# Mutations in a minibinder against a GspF domain

The starting design is a 76-residue minibinder that lays two helices against a mostly helical site on its target, a type II secretion system protein GspF domain-containing protein from Desulfuromonas sp.

Target sequence: MMTFHCKIGTSDGRVVEREFDAPDRQHLIVQLEEQGFHVFSVKRLFLAPFLRGAGGGKMGSRQFLAFNQEMVVLLRSGLPILQILDTIIERYESGRIRDVLREVREEIRAGGVLSEAFGRFPRHFPHLYIAALQAGERSGDLVVTLGRYIAYQKRVEAVRAKMRSAATYPILLS

Starting binder: SDYVDKFLEEAKEFLEFLEEIIKALEKSPDSKENKEIIKEVKEIMDDLKDQVVEFKNMFYTDEEKAFMEKAAKAAQ

Binder helix 1 sets aromatic side chains against target L47, F50, H127 and L128. Helix 2 runs along target Y152, R155, V159 and K162. All structures are models, and every verdict on binding is a prediction drawn from a computed interface score. Each variant is built on the incumbent, the best design so far, and compared with it.

## F59->H

Binder F59 packs against target L128, A131 and A135, and its backbone hydrogen-bonds to R138. With histidine here, the variant is inferior by the score. It has no reliable pose, possibly because a polar ring suits this nonpolar patch poorly.

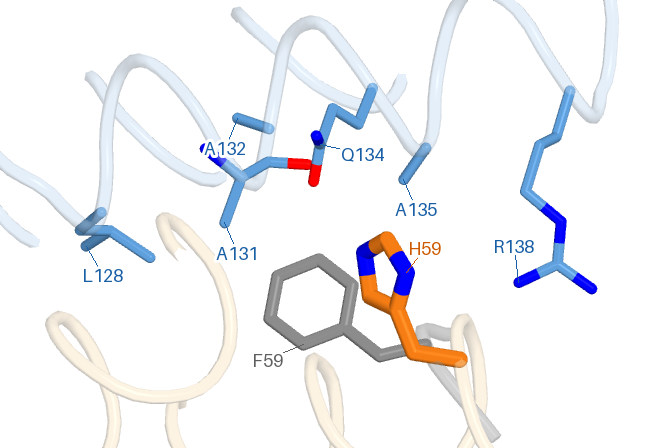
F59->H overlaid on the earlier pose near target L128, A131, A135 and R138, with the old side chain gray, the new one orange and target residues blue. The close-ups each come from a single predicted structure, whose polar contacts are dashed; the text goes by what most predictions agree on, which may be fewer bonds.

## E10->K

Binder E10 rests on target H127 and hydrogen-bonds to it. By the score, the charge reversal is inferior, and the model cannot place the binder with confidence. Lysine cannot accept a hydrogen bond as glutamate does, which may be the cost.

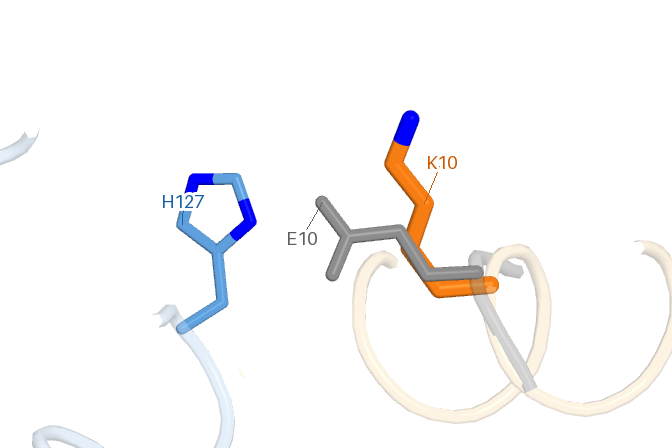
E10->K overlaid on the earlier pose beside target H127.

## I44->L and M58->Q

Binder I44 touches target R155, A158 and V159, while M58 touches T145 and R148. The double mutant is far superior by the score and becomes the incumbent.

The pose shifts. L44 lies against target Y152, R155, V156 and V159, and Q58 against A135. Binder Y3 gains a hydrogen bond to target E116 and F17 reaches F46, while a few contacts lapse, including binder F7 with target Y152. Leucine may fit this largely hydrophobic surface better, but neither mutation can be credited alone.

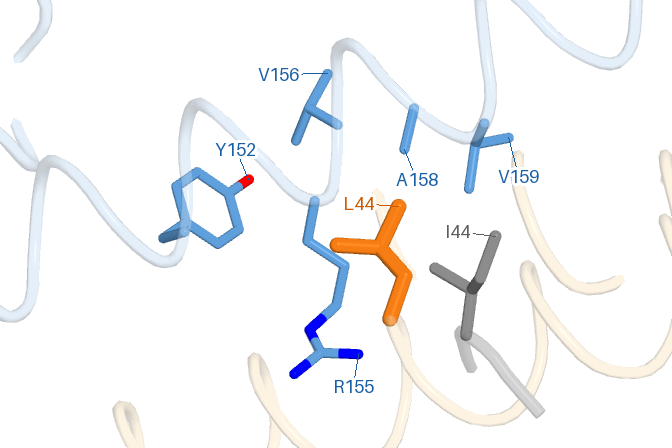
I44->L among target Y152, R155, V156, A158 and V159.

## E36->F and F59->Y

Binder E36 forms a salt bridge with target K162, and F59 now sits against Q134, A135 and R138. The score rates this pair far inferior, and no dependable pose emerges. Either the lost charge or the added hydroxyl could be responsible.

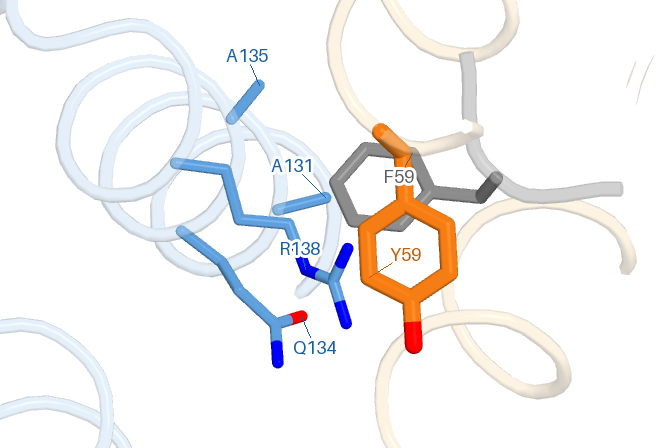
F59->Y near target A131, Q134, A135 and R138.

## E10->D and I37->V

Both mutations shorten a binder side chain: E10, bonded to target H127, and I37, packed against K162 and M163. The result is far inferior by the score.

Both new residues keep those partners, and binder L25 gains target T168. However, the hydrogen bond from binder Y3 to target E116 disappears, as does the salt bridge from binder D47 to target R155. Shorter side chains may alter how the helices sit.

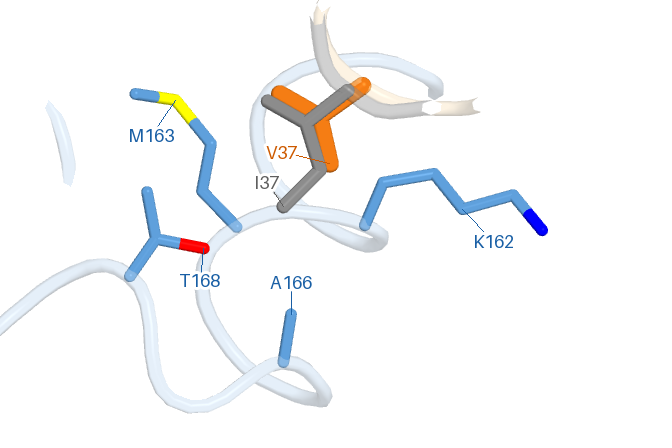
I37->V near target K162, M163, A166 and T168.

## V41->M

Binder V41 only grazes target V159 and M163. Methionine proves far inferior by the score and leaves the pose uncertain. The light contact may conceal a space too tight for a longer side chain.

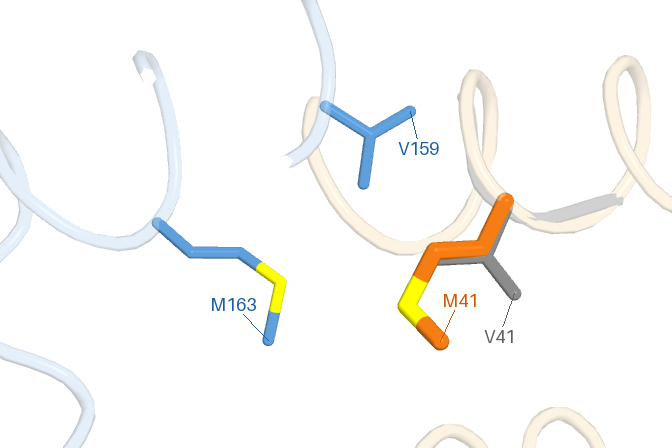
V41->M beside target V159 and M163.

## K6->N

Binder K6 lies against target H127. On the score, asparagine is far inferior. N6 still touches H127, but binder Y3 loses its hydrogen bond to target E116. Lysine's length or charge may help position the start of helix 1.

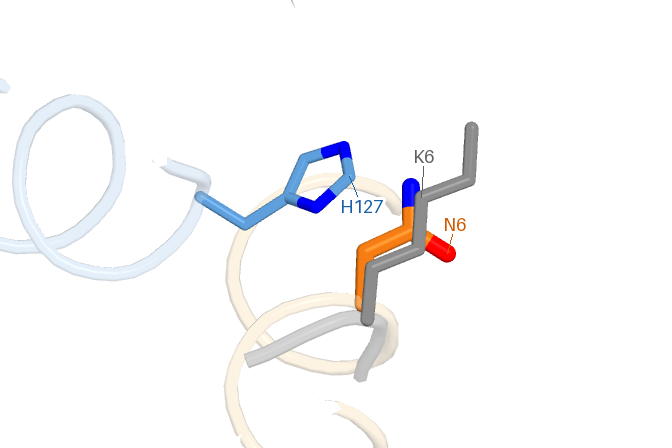
K6->N beside target H127.

## K6->Q

A longer amide now replaces the same binder lysine at target H127. This variant is also far inferior by the score. Q6 adds a hydrogen bond to H127, yet the bond between binder Y3 and target E116 is again absent. Neither amide seems to reproduce what lysine supplies.

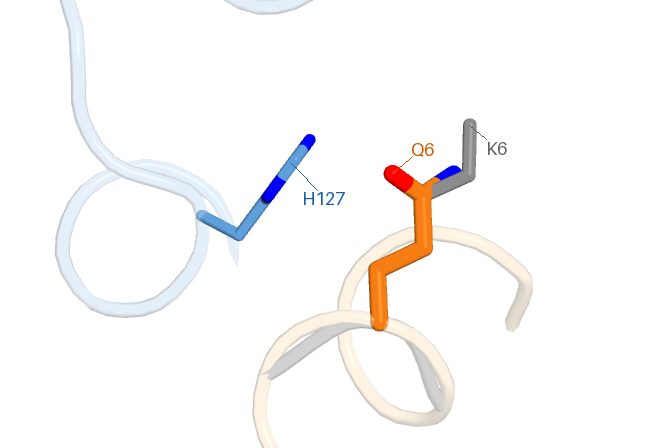
K6->Q beside target H127.

## E40->L

In the incumbent, binder E40 packs against target K162 without a salt bridge. Leucine is superior by the score, and this variant becomes the incumbent.

L40 keeps the K162 contact. Binder E36 now packs against K162 too, V41 settles onto target V159, and the backbone of Q58 hydrogen-bonds to target R138. Leucine probably suits the hydrocarbon stem of the lysine and helps helix 2 sit closer.

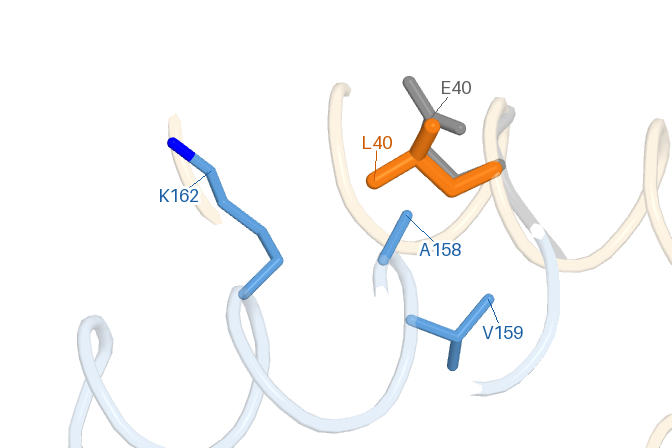
E40->L near target A158, V159 and K162.

## L40->D

This mutation puts a short acid in place of binder L40, which rests on target K162. The variant comes out inferior by the score. D40 makes a salt bridge with K162, but binder E36 stops packing against that lysine, and V41 and L44 lose target V159. Nonpolar packing appears to be worth more here than a charge pair.

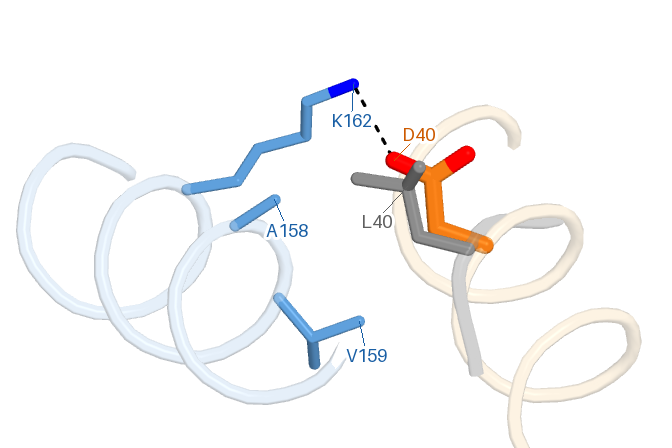
L40->D near target A158, V159 and K162.

## Y3->P and K6->V

Binder Y3 covers target E116, G119 and I130, and K6 touches H127. Together the mutations are inferior by the score.

P3 retains only I130, while V6 stays on H127. Helix 1 gains contacts with target M2 and F46, but binder S1, F7 and I21 lose target Q134, H127 and L47, respectively. The missing aromatic ring is a plausible cause, though the loss of lysine may contribute.

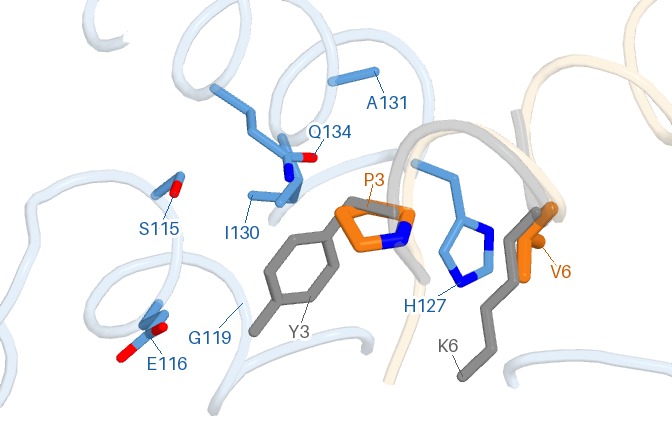
Y3->P and K6->V near target E116, G119, H127 and I130.

## E36->D

Binder E36 packs against target K162. Aspartate is about level by the score, so the incumbent stays. D36 keeps the contact and forms a salt bridge, which again suggests that pairing charges with K162 offers little.

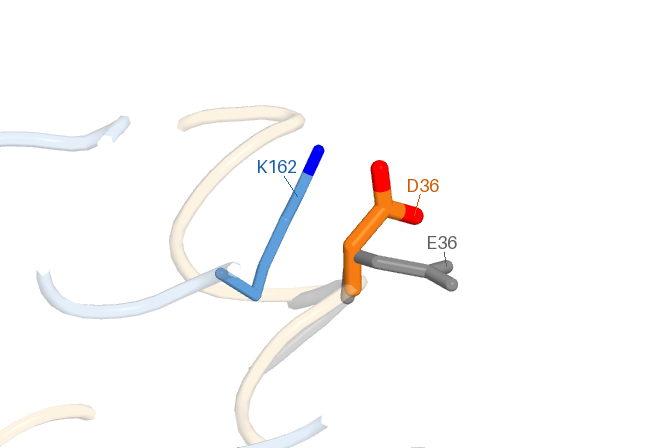
E36->D beside target K162.

## K6->V and E33->L

Binder K6 contacts target H127, and E33 contacts A166. The score marks the combination as inferior. V6 keeps H127, and L33 reaches K162 as well as A166, so the contacts do not explain the decline. Losing K6 would fit the earlier variants, but its effect is not isolated here.

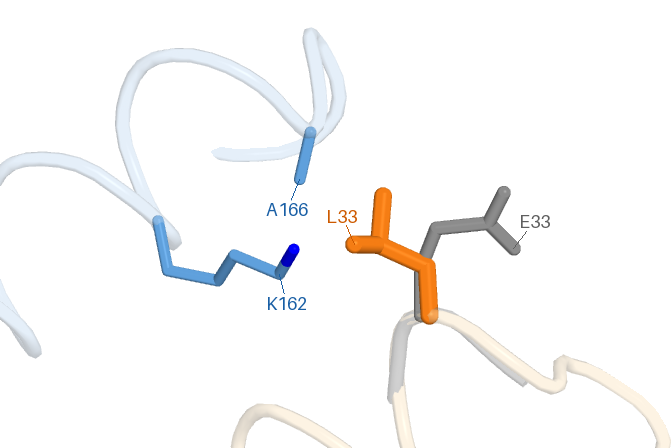
E33->L near target K162 and A166.

## E33->L and E43->L

Binder E33 touches target A166, while E43 forms a salt bridge with R155. Replacing both is far inferior by the score and yields no trustworthy pose. Since the previous variant holds a pose with L33, suspicion falls on the lost salt bridge, although E43->L is not tested alone.

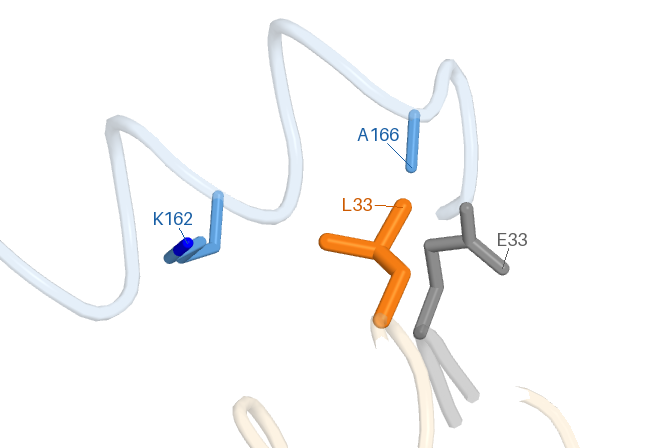
E33->L beside target K162 and A166.

## I37->P

Binder I37 packs against target K162, M163 and T168. By the score, proline is far inferior, with no confident placement of the binder. It lacks a backbone amide hydrogen and probably distorts helix 2.

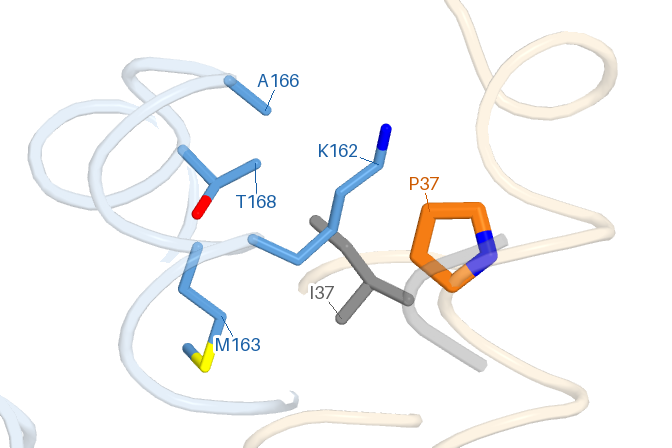
I37->P overlaid on the earlier pose near target K162, M163, A166 and T168.

## The final design and what the target wants

The best design carries E40->L, I44->L and M58->Q. It is far superior to the start by the score, and its predicted interface is confident.

Final binder: SDYVDKFLEEAKEFLEFLEEIIKALEKSPDSKENKEIIKLVKELMDDLKDQVVEFKNQFYTDEEKAFMEKAAKAAQ

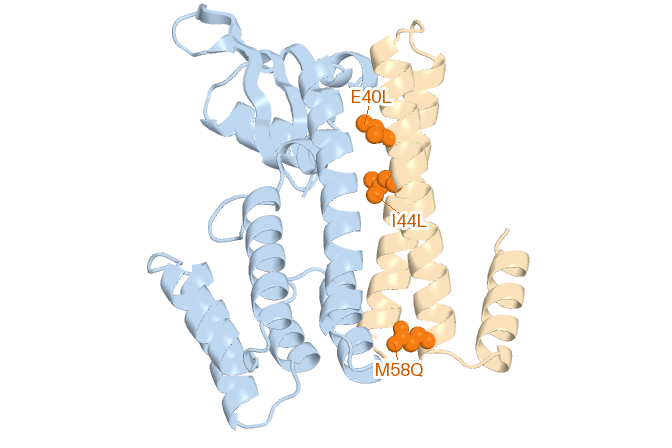
The whole final complex, with the target pale blue, the binder pale orange and side chains that differ from the start as orange spheres.

The predictions favor a nonpolar face on binder helix 2, with I37, L40, a compact V41 and L44 covering the target helix from Y152 to M163. Beside it, acidic binder E43 and D47 pair with target R155, and either acid serves at binder position 36. Farther along, binder Q58 and F59 meet target A135 and R138; the support for Q58, like that for L44, comes from their joint mutation.

On helix 1, the predictions favor keeping K6 and E10 at target H127, and probably Y3 against E116, G119 and I130. Binder F7, F14, F17 and F55 supply further aromatic packing but are untested. The changes to avoid are proline within helix 2, a longer side chain at position 41, a polar ring at 59, replacement of K6 or E10, and trading the nonpolar packing at 40 for a salt bridge with target K162.